# Side-chain replacements in a nanobody against a FeoA-like protein

The target was a ferrous iron transporter FeoA-like domain-containing protein from Bacteroidota.

Target sequence: MSVADAKTIRLSELPTGTRAVIKEHEQTDFKLTLMEMGCIPGEPVWIEMIAPMGDPMAIQIAGYYLSIRKQDAESIWVEVTPNYPNP

Starting nanobody, numbered sequentially rather than by an antibody scheme: QVQLVESGGGLVQAGGSLRLSCAASGYTGSIIAVGWFRQAPGKEREGVAAMDTRSGGTLYADSVKGRFTISRDKGKNTVYLQMDSLKPEDTATYYCAARVRGSRSRGFGQWGQGTQVTVSS

Computed backbone of the complex, before any changes:
């Protein structure tokens, strides 16, 4: 069985529960906040839950549990890693 | 306990280069991320560069991307910031910081005392 093909998508498009790693942050004020928290490319990310209206999103990112807006999730590019070990 | 000590700051002309060093000591095996931050007088501290020590992934502030490079010498517990094509707006106190495993502090909880970088026009 081959290693699962990597797919780079916006975090807002990631299916709930699908494991991914941070690939890139778009230039926004949110990027600066994430940098200060240590949310750096290579760190794990996944969506725990999405509110009924599609916003906000509860996510795990670099070991943090955060509630973020969908528009903020759109600024984060992730690489899908189905076989990524949990922390 | 992790201690961080910066060095390599100084006065440099615009267009020049400096290399900052950050020596880590103590229980350095607990470090999971390292970074450089800077603060100019009258401004809030801002992130400059960071590295995840497990994956080696890096992140740079857009204002320094392509000019600054973070690197690490695992064997010497030293983090570097290579700063090329320096501009007067890079003038600031530069701090080395570390995120340690199991810390209750959000983000980077361990900090050096800082080293001054002054870029003249």
């Amino acid at each position: 069985m081959s290693v699962a093909d990597a797919k780079t998508i916006r975090l807002s498009e990631l299916p709930t529960g699908t494991r991914a790693v941070i690939k890139e942050h778009e230039q926004t004020d949110f990027k600066l906040t994430l940098m200060e928290m240590g949310c750096i490319p290579g760190e794990p990310v996944w969506i725990e839950m999405i509110a009924p209206m599609g916003d906000p999103m509860a996510i795990q990112i670099a070991g943090y549990y955060l509630s973020i807006r969908k528009q903020d999730a759109e600024s984060i590019w992730v690489e899908v890693t189905p076989n990524y070990p949990n922390p | 306990q992790v201690q961080l000590v910066e060095s390599g700051g100084g006065l440099v002309q615009a267009g020049g280069s400096l290399r900052l060093s950050c020596a880590a000591s103590g229980y350095t095996g607990s470090i999971i991320a390292v970074g450089w931050f800077r603060q100019a007088p009258g401004k809030e501290r801002e992130g400059v560069a960071a590295m995840d020590t497990r994956s080696g992934g890096t992140l740079y502030a857009d204002s320094v991307k392509g000019r600054f490079t973070i690197s690490r010498d695992k064997g010497k517990n030293t983090v570097y910031l290579q700063m090329d094509s320096l501009k007067p707006e890079d003038t600031a106190t530069y701090y080395c910081a570390a995120r340690v495993r199991g810390s209750r502090s959000r983000g980077f909880g361990q900090w050096g005392q800082g080293t001054q970088v002054t870029v003249s026009s």

All structures and outcomes were predicted in silico, with binding judged from a model of the interface rather than measured.

## Tyrosine in place of Leu59

The first mutant altered the binder's CDR2, where Leu59 rested against target His25, Lys31, Met35 and Pro41. Tyrosine was predicted to be strongly deleterious, and the starting design remained the reference. No reliable complex emerged, suggesting that this enclosed site could not accommodate a rigid phenol ring.

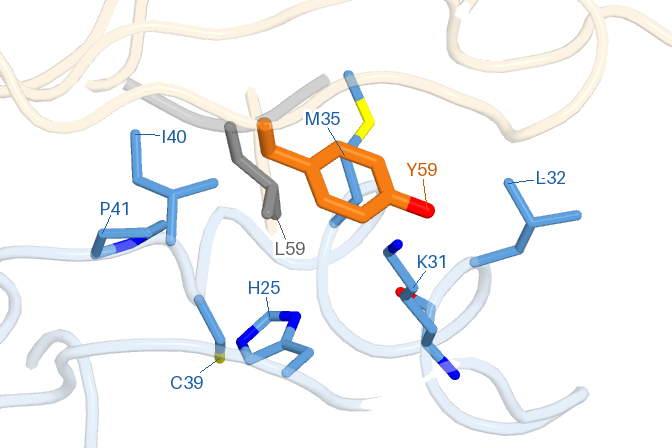
Tyrosine (orange) in place of Leu59 (gray), with target residues in blue, including His25, Lys31, Met35 and Pro41. Dashes in these pictures mark polar contacts in a single prediction; a bond that most other predictions lack is treated as absent in the text.

## Threonine in place of Ser105

Ser105, in CDR3, had no consistent contact with the target. The threonine mutant outperformed the starting design in silico and became the reference. Thr105 made no lasting contact either, although binder Ser55 gained a hydrogen bond to the backbone of target Pro41. The benefit was probably indirect.

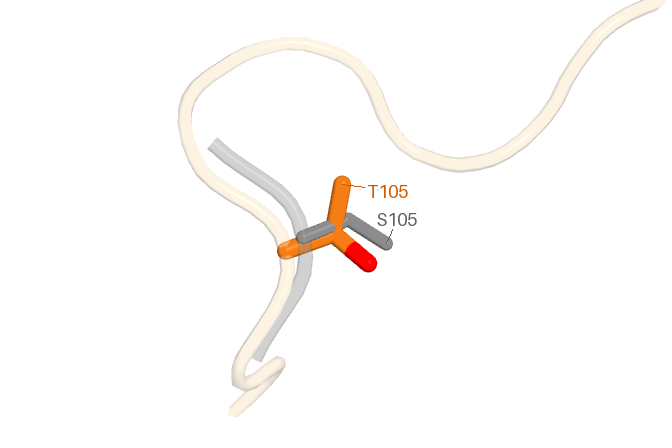
Threonine in place of Ser105, with no target residue near enough to show.

## Leucine in place of Ala50

The methyl group of Ala50, in CDR2, lay against target Ile40. With leucine there, the design scored far below the reference. Its binding mode was uncertain, perhaps because the surroundings, as they stood, left too little room for three more carbons.

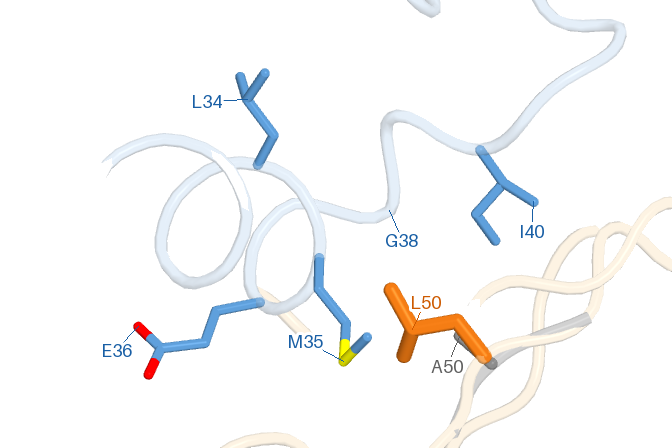
Leucine in place of Ala50, superimposed on the earlier pose, near target Met35, Glu36 and Ile40.

## Asparagine in place of Arg106

Arg106 of CDR3 leaned on target Met37 and Tyr64. Asparagine was predicted to diminish binding sharply. The mutant found no dependable orientation, plausibly because a short amide could not reach surfaces covered by arginine's long chain and flat guanidinium group.

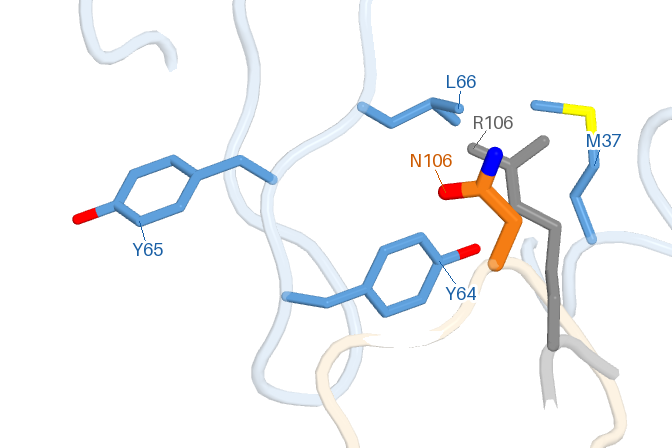
Asparagine in place of Arg106, beside target Met37, Tyr64, Tyr65 and Leu66.

## Leucines in place of Ile32 and Ala50

This mutant combined replacements at Ile32, a CDR1 residue without stable target contacts, and Ala50, which touched target Ile40. The pair underperformed badly in silico. No convincing complex formed, so rearranging the branch at position 32 apparently did not suffice to accommodate Leu50 in this background.

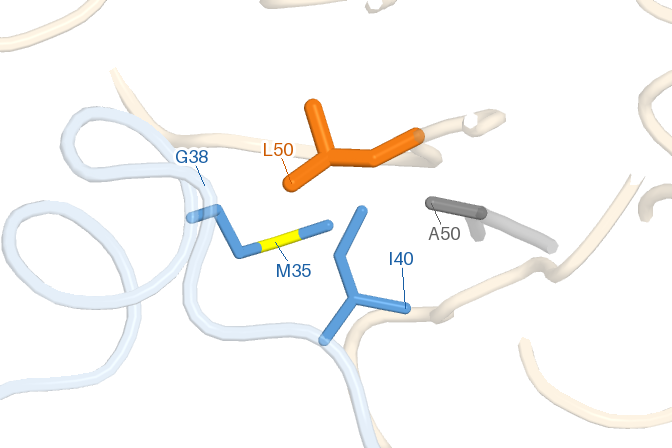
Leucine in place of Ala50 in the double mutant, with target Met35, Gly38 and Ile40.

## Glutamine in place of Gly107

The backbone of Gly107, in CDR3, formed a hydrogen bond with target Tyr64. The glutamine mutant was expected to be a much weaker binder, and could not be placed with confidence. Glycine permits backbone angles that other residues resist, and the bond may have depended on that freedom.

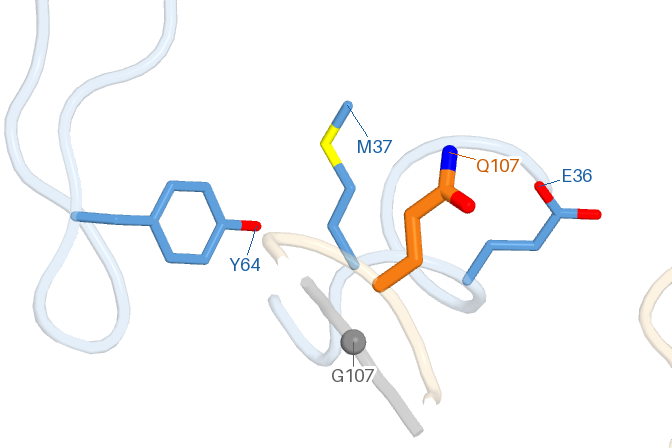
Glutamine in place of Gly107, near target Glu36, Met37 and Tyr64.

## Glycine in place of Arg106

This replacement removed the binder side chain that covered target Met37 and Tyr64. It was predicted to be highly deleterious, leaving no well-defined complex. Added flexibility may have contributed, but the similar result with asparagine pointed to lost arginine packing as the common cause.

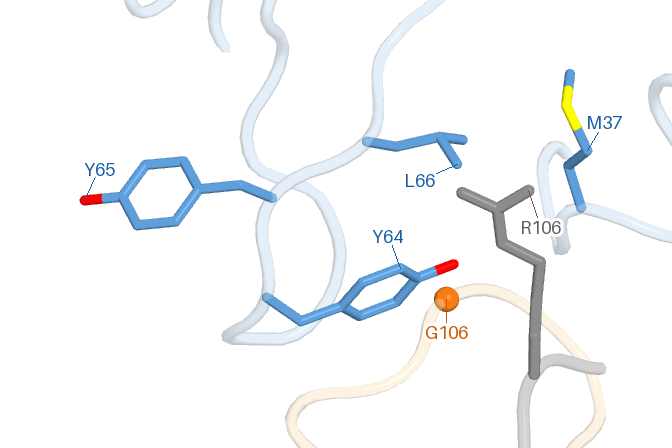
Glycine in place of Arg106, with target Met37, Tyr64, Tyr65 and Leu66.

## Alanine in place of Thr58

Thr58 of CDR2 only grazed target Ile40 and Pro41. The alanine mutant scored below the reference and lacked a reliable pose. Such marginal contacts hardly explained the loss; the β-branched threonine may have steadied the backbone beside binder Leu59.

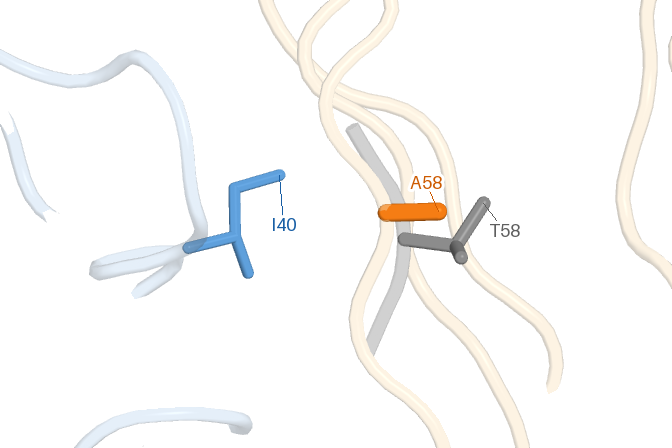
Alanine in place of Thr58, near target Ile40.

## Asparagine in place of Asp52

Asp52, in CDR2, touched target Ile40 and Glu43, bringing two negative charges together. Asparagine was predicted to boost binding, and it joined Thr105 in the reference.

Asn52 kept the Ile40 contact and hydrogen-bonded to the backbone of target Pro41. Elsewhere, binder Leu59 reached target Ile40, and binder Arg99 gained a salt bridge to target Glu43. The neutral amide probably relieved repulsion while supplying a hydrogen-bond donor in nearly the same volume.

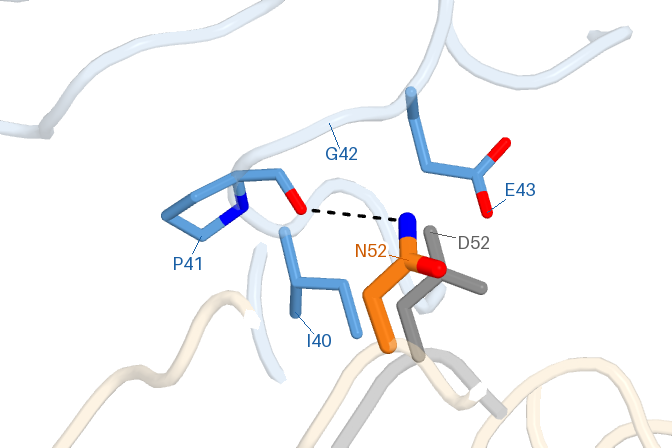
Asparagine in place of Asp52, beside target Ile40, Pro41, Gly42 and Glu43.

## Leucine in place of Ile32

In the new reference, binder Ile32 just brushed target Glu43. Leucine was predicted to be neutral and was not adopted. It made the same faint contact, as might be expected of an equally hydrophobic isomer at the edge of the interface.

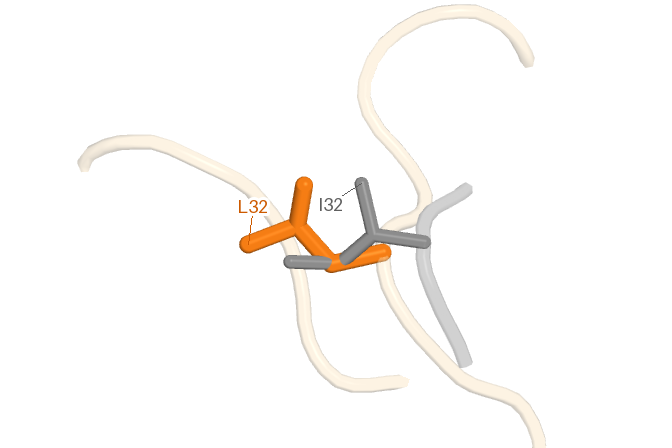
Leucine in place of Ile32, with no target residue close enough to draw.

## Leucine in place of Ala50, with Asn52 present

Binder Ala50 still lay against target Ile40 when this replacement was repeated. The mutant fell far below the reference in silico. Leu50 touched both target Met35 and Ile40, so the contacts did not explain the decline; the extra packing may have come at the price of strain.

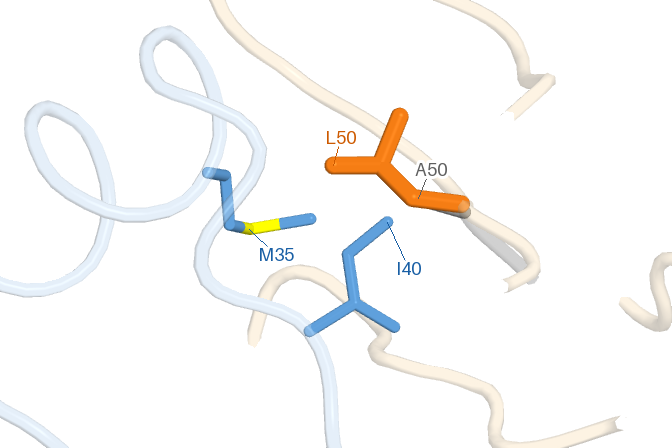
Leucine in place of Ala50, next to target Met35 and Ile40.

## Arginine in place of Phe108

The ring of Phe108, in CDR3, covered target Glu36 and Gly38. Arginine was expected to give a far weaker binder. No trustworthy pose resulted despite the nearby acid, suggesting that a flat, nonpolar surface mattered more here than a complementary charge.

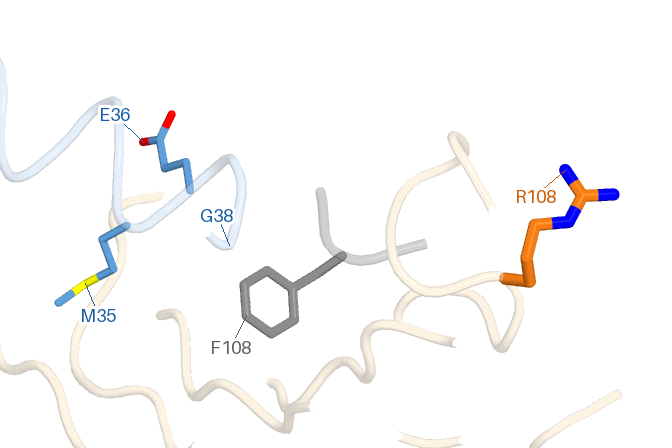
Arginine in place of Phe108, overlaid on the earlier pose, with target Met35, Glu36 and Gly38.

## Tryptophan in place of Phe108

A larger aromatic group next replaced the binder's phenyl ring over target Glu36 and Gly38. This mutant underperformed the reference in silico. Trp108 kept both contacts and hydrogen-bonded to the backbone of target Met35 and Glu36, while binder Arg99 reached Gly38. However, binder Leu59 lost target Ile40, and binder Arg106 lost target Met37. The bulkier ring seemingly gained local bonds by disturbing packing elsewhere.

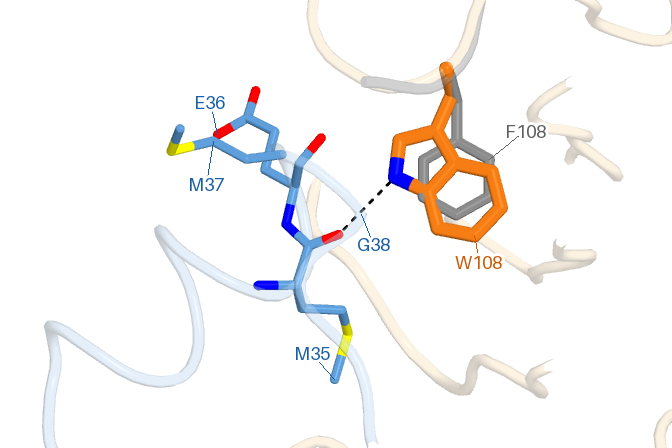
Tryptophan in place of Phe108, beside target Met35, Glu36, Met37 and Gly38.

## Leucine in place of Val100

Val100 of CDR3 had no persistent partner on the target. The leucine mutant scored about level with the reference, which was retained. Leu100 found no partner either, so the added carbon presumably mattered little.

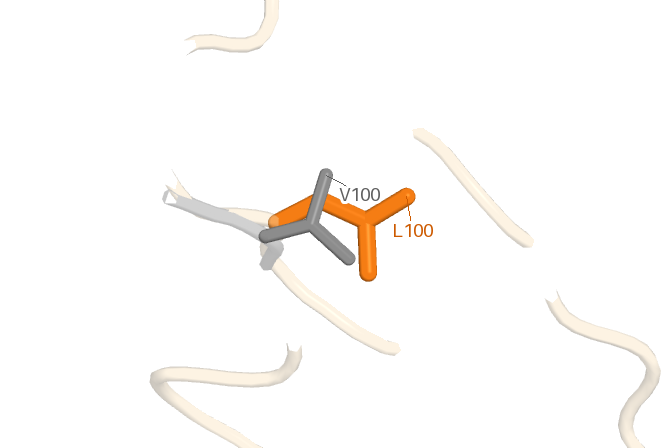
Leucine in place of Val100, with no target residue within drawing range.

## Glutamine in place of Gly57

Gly57, in CDR2, made only glancing contact with target Pro41. Glutamine left predicted binding essentially unchanged and was not kept. Gln57 settled against Pro41, but binder Leu59 lost target Ile40, and the two changes may have cancelled.

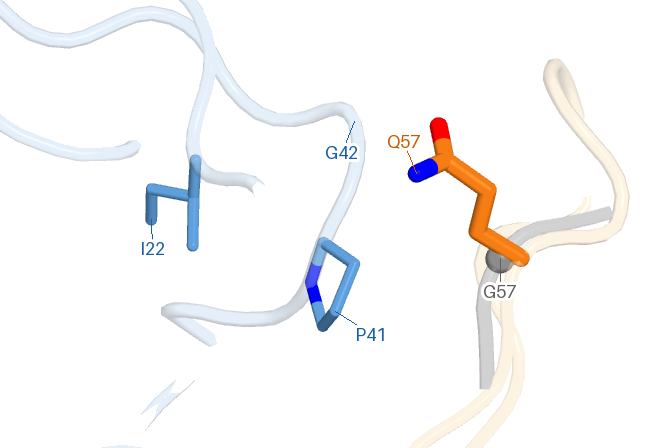
Glutamine in place of Gly57, near target Ile22, Pro41 and Gly42.

## Phenylalanine in place of Gly57

The same binder glycine, at the fringe of target Pro41, was then exchanged for phenylalanine. This was predicted to diminish binding greatly, and the complex became ill-defined. Although aromatic rings often stack on proline, this site apparently tolerated a flexible, polar chain better than a rigid ring.

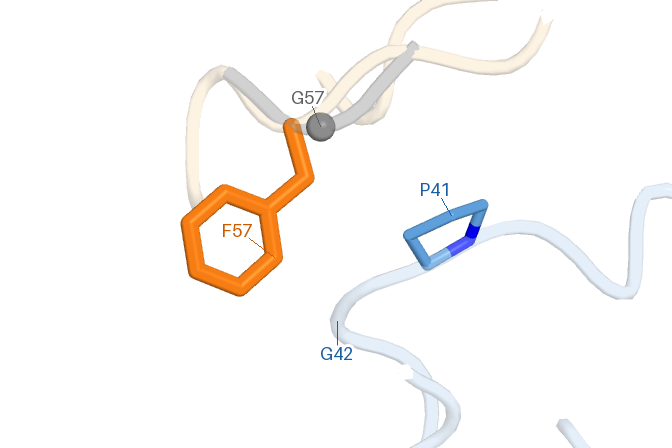
Phenylalanine in place of Gly57, beside target Pro41 and Gly42.

## Leucines in place of Ile32 and Ala50, with Asn52 present

The paired replacement was repeated where binder Ile32 skimmed target Glu43 and binder Ala50 touched target Ile40. It was predicted to be beneficial, and both leucines entered the reference.

Leu50 contacted target Met35 and Ile40, whereas Leu32 had no regular target contact. In this background Leu32 alone had been neutral and Leu50 alone strongly deleterious, and the pair had fared poorly alongside Asp52. The gain therefore belonged to the combination. Leu50 had the same partners with or without Leu32, so an adjustment within the binder may have let it fit.

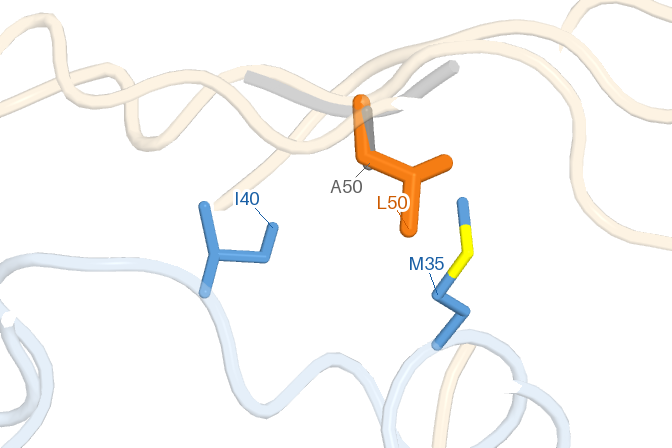
Leucine in place of Ala50 in the double mutant, with target Met35 and Ile40.

## Glycine in place of Ala33

Ala33, in CDR1, lightly touched target Ile40. The glycine mutant scored above the reference and succeeded it. The contact stayed marginal and offered no explanation, though losing a methyl group might have eased crowding around Ile40.

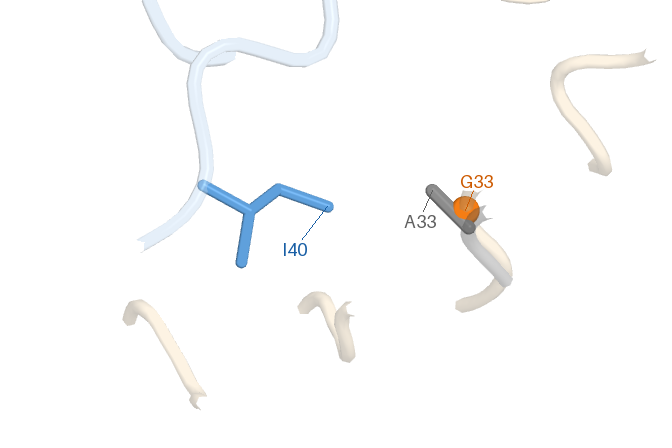
Glycine in place of Ala33, near target Ile40.

## Alanine in place of Leu50

This reversion shortened the binder side chain that spanned target Met35 and Ile40. The mutant was expected to be a weaker binder, so Leu50 stayed. Ala50 reached only Ile40, and binder Leu59 lost target Ile40 and Pro41. In these surroundings, the larger residue appeared to support its neighbour's packing as well as its own.

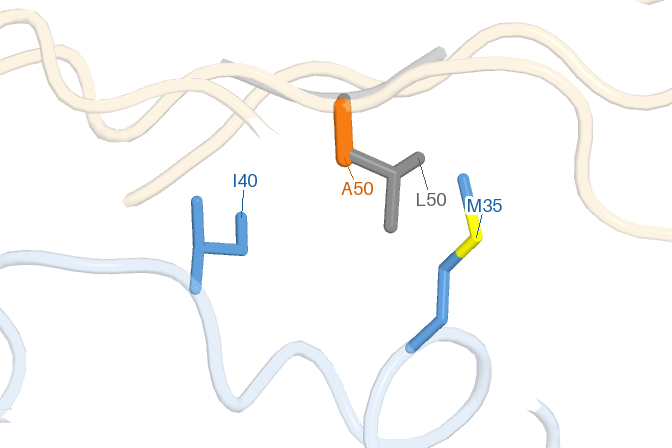
Alanine in place of Leu50, with target Met35 and Ile40.

## The final design and the target's preferences

The best design carried Leu32, Gly33, Leu50, Asn52 and Thr105. It scored far above the starting nanobody, with a confidently predicted interface.

Final sequence: QVQLVESGGGLVQAGGSLRLSCAASGYTGSILGVGWFRQAPGKEREGVALMNTRSGGTLYADSVKGRFTISRDKGKNTVYLQMDSLKPEDTATYYCAARVRGSRTRGFGQWGQGTQVTVSS

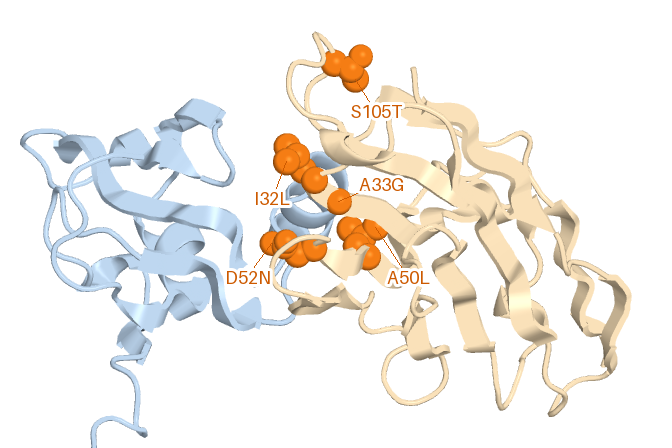
The final complex, with the target pale blue, the binder pale orange and side chains differing from the start as orange spheres.

The predictions favored aliphatic packing on target Met35 and Ile40, supplied by binder Leu59 and Leu50, although Leu50 helped only alongside both Leu32 and Asn52. Near target Glu43 they preferred a neutral amide to an acid at binder position 52, with Arg99 providing the countercharge and Asn52 and Ser55 bonding to the backbone of target Pro41. Binder Gly33 and Thr105 seemed to help indirectly.

In CDR3, the models favored the long Arg106 over target Met37 and Tyr64, Gly107 for its backbone bond to Tyr64, and Phe108 over target Glu36 and Gly38. Binder Arg99 also engaged target Ala62 and Tyr64. In the framework, Phe37 met target Glu36, while Tyr60 and Asp62 held target Lys31 through a backbone hydrogen bond and a salt bridge, respectively; these three and Arg99 were never varied.

The predictions argued against tyrosine at binder position 59, phenylalanine at 57, arginine or tryptophan at 108, glutamine at 107, and shortening Thr58 or Arg106. They favored added contacts only where the surrounding residues appeared able to accommodate them.